# Mutating a minibinder against a Duganella transcriptional regulator

The target was a transcriptional regulator from Duganella.

Target sequence: METTSGKGSKFLRYVQGEGKSYAALTQAVSAQRYLGQRVRFQARIKSREVSAWTGLWMRVDGRTPGSLAFYNSQDKPITGTSDWQTRSVTLDVPEEATTINFGVINAGTGQVWIDELSFEVVGKDVPVDSFQRNKLPESPTL

Starting binder sequence: MSEDVQATVDVYDEETDTPRRITVTFVKKADDVYRFTLKTDDFDVEVSVENPEEWSVRLAPLN

Co-folded model of the target and the binder:
Amino acid sequence: METTSGKGSKFLRYVQGEGKSYAALTQAVSAQRYLGQRVRFQARIKSREVSAWTGLWMRVDGRTPGSLAFYNSQDKPITGTSDWQTRSVTLDVPEEATTINFGVINAGTGQVWIDELSFEVVGKDVPVDSFQRNKLPESPTL
Amino acid sequence: MSEDVQATVDVYDEETDTPRRITVTFVKKADDVYRFTLKTDDFDVEVSVENPEEWSVRLAPLN
Repeated sequence: METTSGKGSKFLRYVQGEGKSYAALTQAVSAQRYLGQRVRFQARIKSREVSAWTGLWMRVDGRTPGSLAFYNSQDKPITGTSDWQTRSVTLDVPEEATTINFGVINAGTGQVWIDELSFEVVGKDVPVDSFQRNKLPESPTL
Repeated sequence: MSEDVQATVDVYDEETDTPRRITVTFVKKADDVYRFTLKTDDFDVEVSVENPEEWSVRLAPLN
């Protein structure tokens, strides 16, 4: 196999079983450098025969139970087999944050790769990611 | 000559309904390529990373 730095070396592969589980690859960093700012975790992502879904995720935690911010891409799932594509998760980091966790999740069977990872502060003109059902209609329906 | 790395993995324990941290050994396959296969009663998952000490792995049942 031809191998170059960062070329397809990072993956999760479901080997055997009934496909009723998920695997997540996680990195955690101190939130200290990012307090009050918006951060974007971005990666190239490739899938093979993913039975349920795969995607990038990020969670911002503080000192209290529960997350301060969270997005896992489940509402825009990658499933089946797809070639390399760029995905991202963008979240705000509140002043009370202590930890930022990020990575990739694969639910069910199949394999997911990530490559060309970046983690950077972005401007407030870049939208924060949220699940679609958090949007409210413009007008009431009566 | 292989230079393996120990790292931690969180595996969900259905009997106690909690994650259980275990120490595993990633086998060096090449420069910046370390792999581990987690084998459980229900499923096996292979993990490949460049820096196993900087990543953690979690395995859990789907709801």

All structures and changes in binding described here were computed predictions, and none was checked by experiment.

## 1. V45Y

The starting binder was the first template, the design to which mutations were applied until a better one replaced it. V45Y enlarged a valine in its fourth strand that rested on target Y14. Binding was predicted to be essentially unchanged, so the valine stayed. The tyrosine reached target R13, Y14, Y22 and A23 and hydrogen-bonded to N106 and G108, but these added contacts brought no evident benefit.

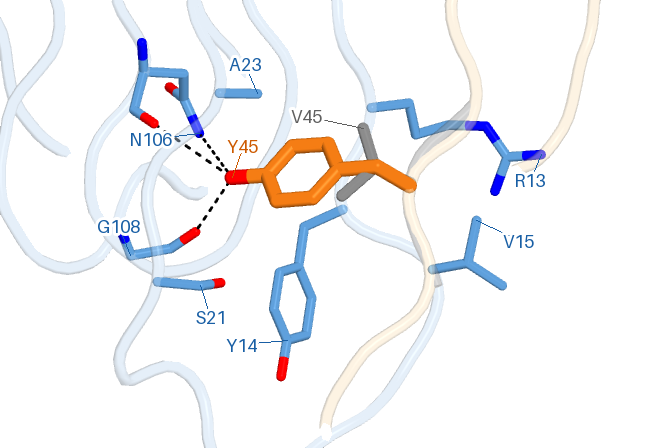
V45Y, with the old side chain gray, the new one orange and target residues, including R13, Y14, A23 and N106, blue. Dashes in these pictures mark polar contacts in a single prediction; the text goes by what most predictions agree on, which may be fewer bonds.

## 2. A60D

Binder A60, in the fifth strand, paired with the backbone of target Y22 and lay against that residue. Mutation to aspartate was predicted to impair binding severely. The binder could no longer be placed reliably, perhaps because a larger, charged group fitted poorly beside the aromatic ring.

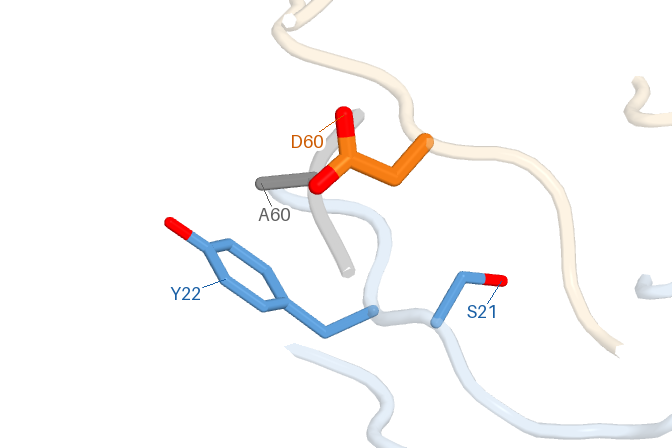
A60D, laid onto the template's pose, beside target S21 and Y22.

## 3. D44N, S48R and R58F

All three mutated binder residues made backbone hydrogen bonds to the target: D44 with V15 and Q16, S48 with F11, and R58 with A24. The design was predicted to bind worse. N44 lost the bond to target Q16 and binder E50 its bond to target S9, while R48 preserved the serine's contacts and F58 gained target Y22. No single mutation could be blamed.

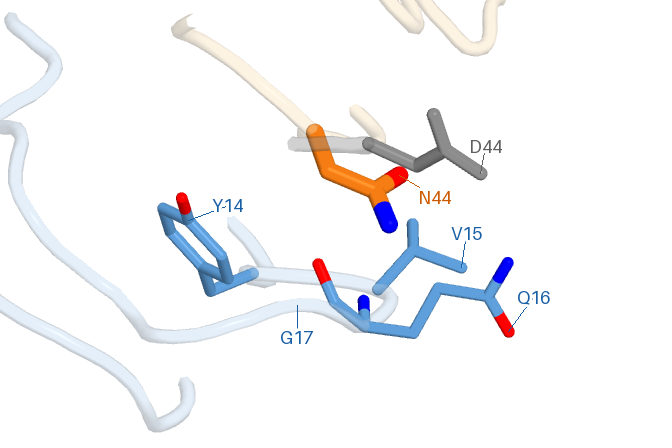
D44N with target Y14, V15, Q16 and G17.

## 4. R35Y

In the binder's third strand, R35 leaned on target F11. A tyrosine there was expected to hurt. It still met F11, but binder V45 left target Y14, E46 left F11, and E50 lost its bond to S9. These shifts may have outweighed the contacts gained nearby.

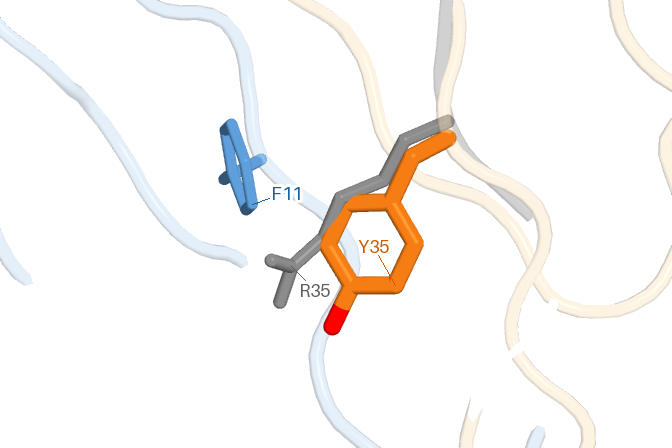
R35Y beside target F11.

## 5. D42L, E46Q and V49W

Binder loop residue D42 only grazed target Q16 to E18. In the fourth strand, E46 formed a salt bridge with target R13, and V49 sat against target K10 and L25. Together the mutations were predicted to be highly damaging. No dependable bound arrangement emerged. Loss of the salt bridge and crowding by tryptophan were plausible causes, but could not be separated.

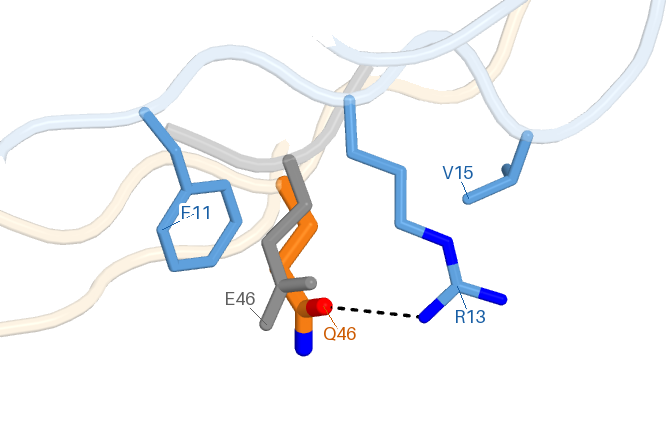
E46Q with target F11, R13 and V15.

## 6. V45R

This mutation put arginine in place of the binder valine touching target Y14. It was predicted to weaken binding. The arginine spread across target Y14, Y22 and A23 and hydrogen-bonded to S21 and G108, while binder F43 lost contact with Y14. Partly burying a charge may have cost more than the new bonds repaid.

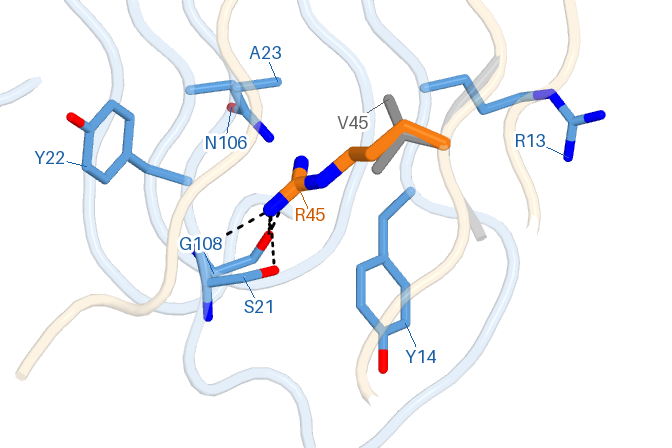
V45R among target Y14, S21, Y22, A23 and G108.

## 7. E46M

Binder E46 lay along target F11 and R13 and paired its charge with the arginine. With methionine, the design was predicted to bind worse. The packing and the backbone bond to R13 survived and only the salt bridge disappeared, suggesting that the negative charge itself mattered.

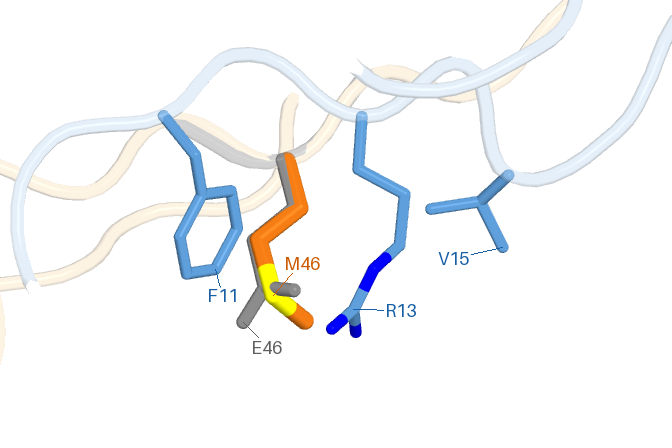
E46M next to target F11, R13 and V15.

## 8. E50Q

From a binder loop, E50 hydrogen-bonded to target S9 and formed a salt bridge with K10. Glutamine was expected to hurt badly. The resulting complex was too uncertain to interpret. Since glutamine is similar in size but neutral, losing the attraction to K10 was the likely cause.

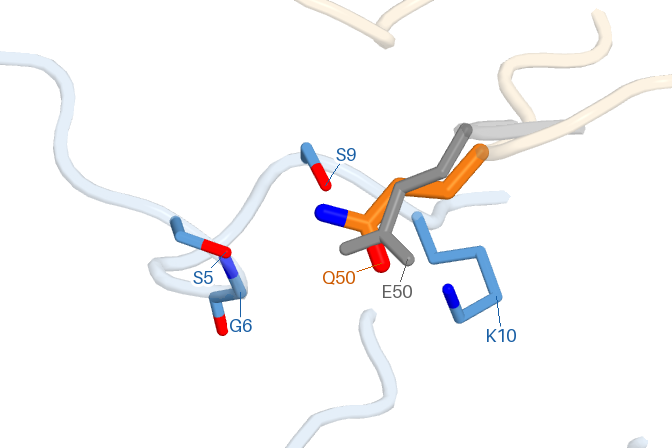
E50Q, superimposed on the template's pose, near target S9 and K10.

## 9. S48I

Binder S48 hydrogen-bonded to the backbone of target S9 and paired with F11. Isoleucine was predicted to weaken binding greatly, leaving the starting binder still the template. No trustworthy placement was found. Unlike serine or the arginine of design 3, isoleucine has no side-chain hydrogen-bond donor, which may have contributed.

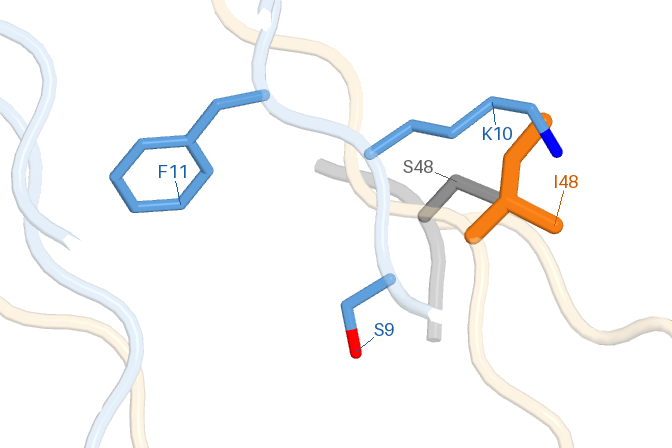
S48I with target S9, K10 and F11.

## 10. D44T

Binder D44 touched target V15 and Q16 and bonded to both backbones. Threonine was predicted to improve binding, and this design became the template. T44 held those backbone bonds, although its packing on Q16 lapsed, as did that of binder E46 on target R13. The contacts did not explain the gain; threonine's preference for β-strands may have steadied the pairing.

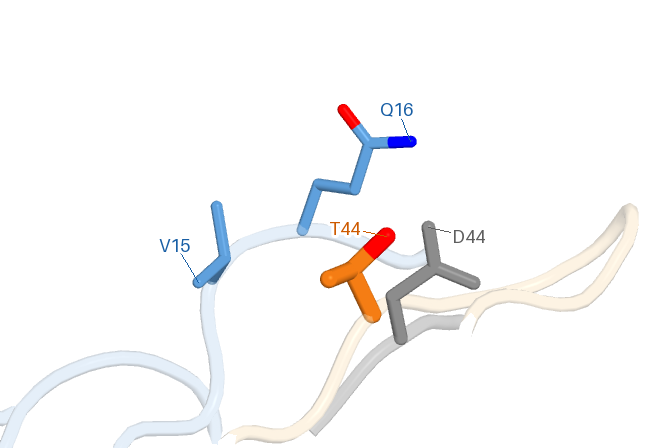
D44T alongside target V15 and Q16.

## 11. V57A

V57, in the binder's fifth strand, made only glancing contact with target A24 and L25. Shortening it to alanine was predicted to be very damaging. Alanine brushed the same residues, so the interface offered no explanation. The valine possibly supported the binder's own fold.

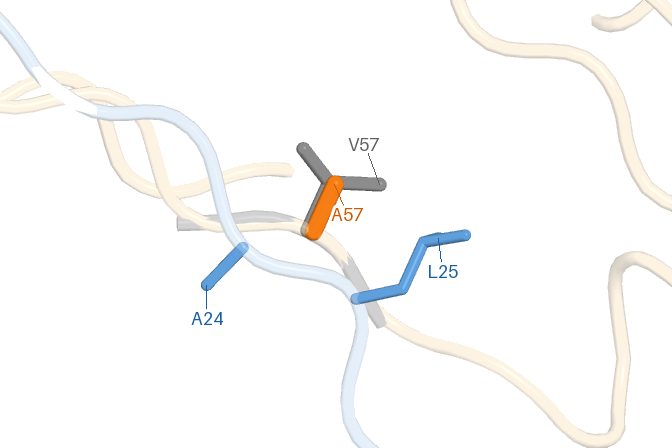
V57A near target A24 and L25.

## 12. V47A

Binder V47, in the fourth strand, nestled against target L12. The alanine design was predicted to bind much worse. A47 scarcely reached L12, and binder S48 and E50 lost their hydrogen bonds to target S9, although W55 gained target F102. Removing hydrophobic bulk probably loosened this end of the strand.

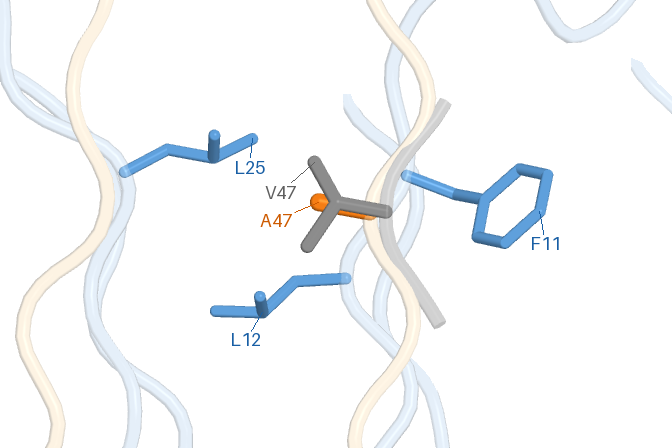
V47A with target F11, L12 and L25.

## 13. V45Y

Tyrosine again replaced the binder valine on target Y14, now in the template carrying T44. It was predicted to strengthen binding and was carried forward. Y45 contacted target L12, R13, Y14 and A23 and hydrogen-bonded to N106. Only T44 distinguished this design from design 1, so that neighbor may have helped seat the ring more favorably.

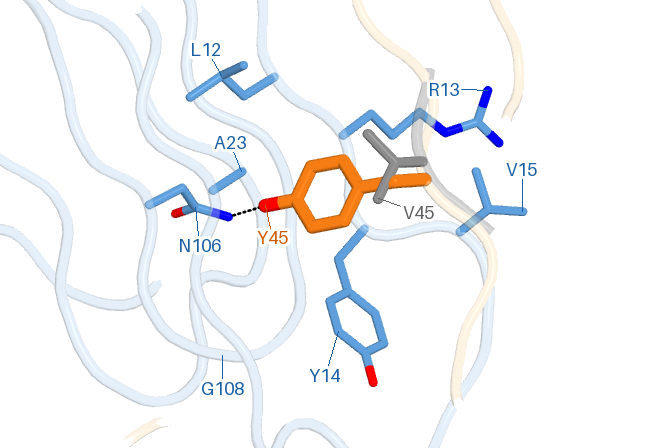
V45Y amid target L12, R13, Y14, A23 and N106.

## 14. A60G

This mutation removed the methyl group with which binder A60 touched target Y22. It was predicted to impair binding sharply. Glycine retained the backbone bond but not the packing, while binder Y45 shifted toward target S21 and F43 left target Y14. Alongside A60D, this suggested a need for a small nonpolar side chain; glycine's flexibility may also have counted.

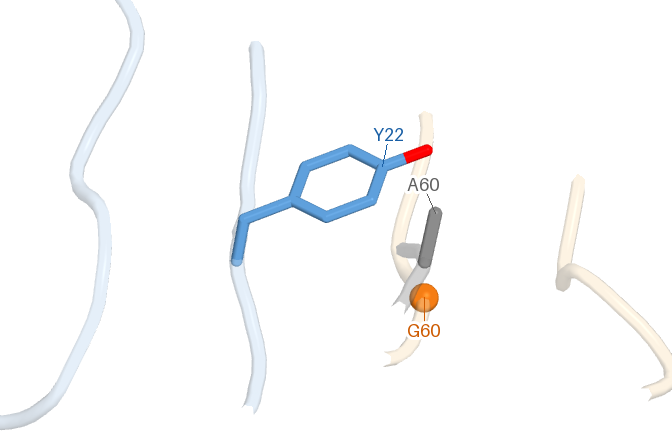
A60G beside target Y22.

## 15. V33M, R35S and F43I

In the binder's third strand, V33 skimmed target S9 and R35 rested on F11; in the fourth, F43 touched target Y14 and S21. The combination was expected to hurt greatly. M33 reached target G8, but S35 had no lasting contact, I43 only faint ones, and hydrogen bonds to target S9 vanished. Lost packing was a likely cause, though no mutation was isolated.

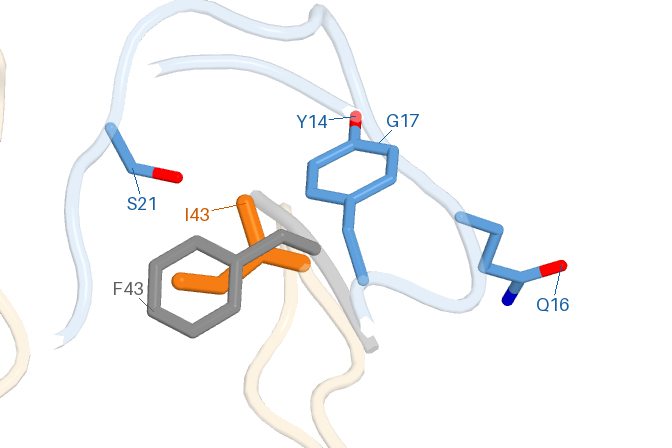
F43I with target Y14, Q16, G17 and S21.

## 16. P61F

Binder P61, at the end of the fifth strand, lightly touched target K20, S21 and Y22. Phenylalanine was predicted to weaken binding. Its ring found no firm partner, and binder F43, Y45 and R58 lost contacts with target S21, N106 and Y22, respectively, suggesting an indirect disturbance.

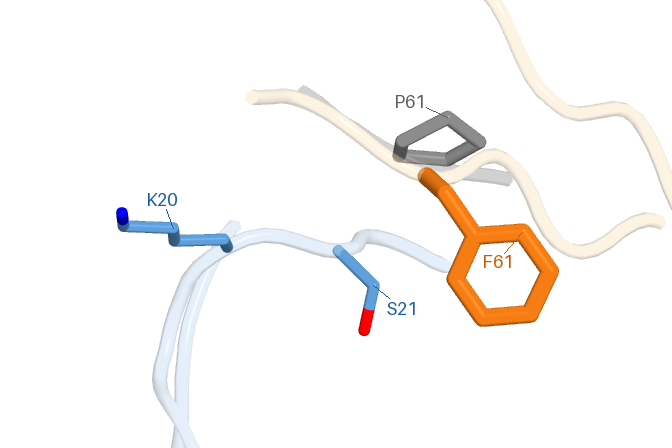
P61F near target K20 and S21.

## 17. V49T

V49T exchanged a methyl for a hydroxyl where the binder met target L25. The design was predicted to bind worse. T49 formed hydrogen bonds with target S9 and K10, and binder N51 also bonded to K10, but the L25 contact was gone. The polar gains apparently did not replace the hydrophobic one.

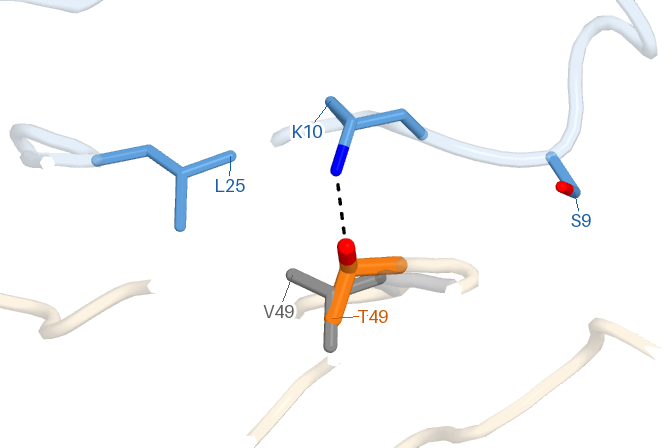
V49T with target S9, K10 and L25.

## 18. D4Y, S56L and P61R

D4, in the binder's first strand, had no persistent target contact. In the fifth, S56 paired with the backbone of target T26, and P61 grazed target K20 to Y22. The three mutations were predicted to be advantageous together and were kept. Their own contacts hardly changed, while binder Y45 traded target L12 and N106 for S21 and the Y22 backbone, and F43 left target Y14. Neither the mutation responsible nor the reason was clear.

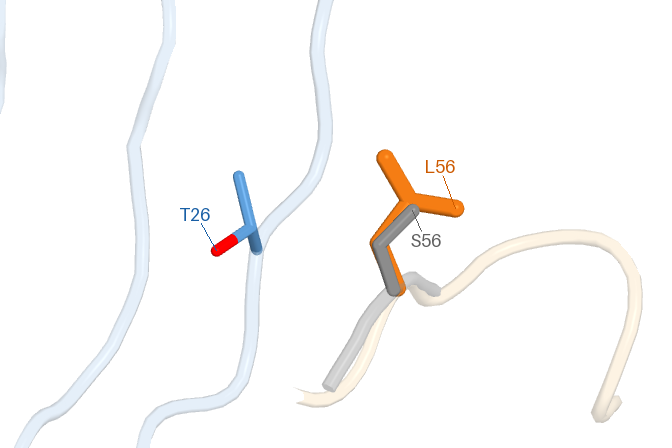
S56L beside target T26.

## What the predictions favored

Design 18 was the best overall. Carrying D4Y, D44T, V45Y, S56L and P61R, it was predicted to bind far better than the starting binder, with a confidently modelled interface.

Final binder sequence: MSEYVQATVDVYDEETDTPRRITVTFVKKADDVYRFTLKTDDFTYEVSVENPEEWLVRLARLN

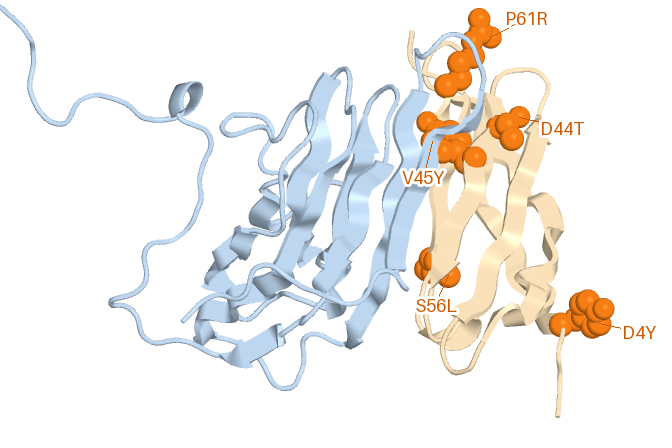
The final complex, with the target pale blue, the binder pale orange and side chains that differed from the start as orange spheres.

The predictions favored a binder that paired two strands with the target's backbone: positions 44 to 49 along target S9 to Q16, and positions 56 to 62 along target K20 to T26. Binder W55 covered a patch including target K10, L25 and L117, and L62 lay on target K20 to Y22, though neither was varied.

On this frame, the preferred binder side chains were threonine at 44 and, in its company, tyrosine at 45. Glutamates at 46 and 50 complemented target R13 and K10, and serine at 48 bonded to target S9. Valines at 47 and 49 and alanine at 60 supplied compact nonpolar contacts with target L12, L25 and Y22. Arginine was preferred to tyrosine at 35, and valine to alanine at 57 despite its slight contact.

The predictions disfavored neutralizing either glutamate, trimming the small hydrophobic residues, introducing arginine at 45 or aspartate at 60, and placing isoleucine at 48 or phenylalanine at 61. Extra hydrogen bonds alone were a poor guide, since both V45R and V49T added them and were still predicted to weaken binding.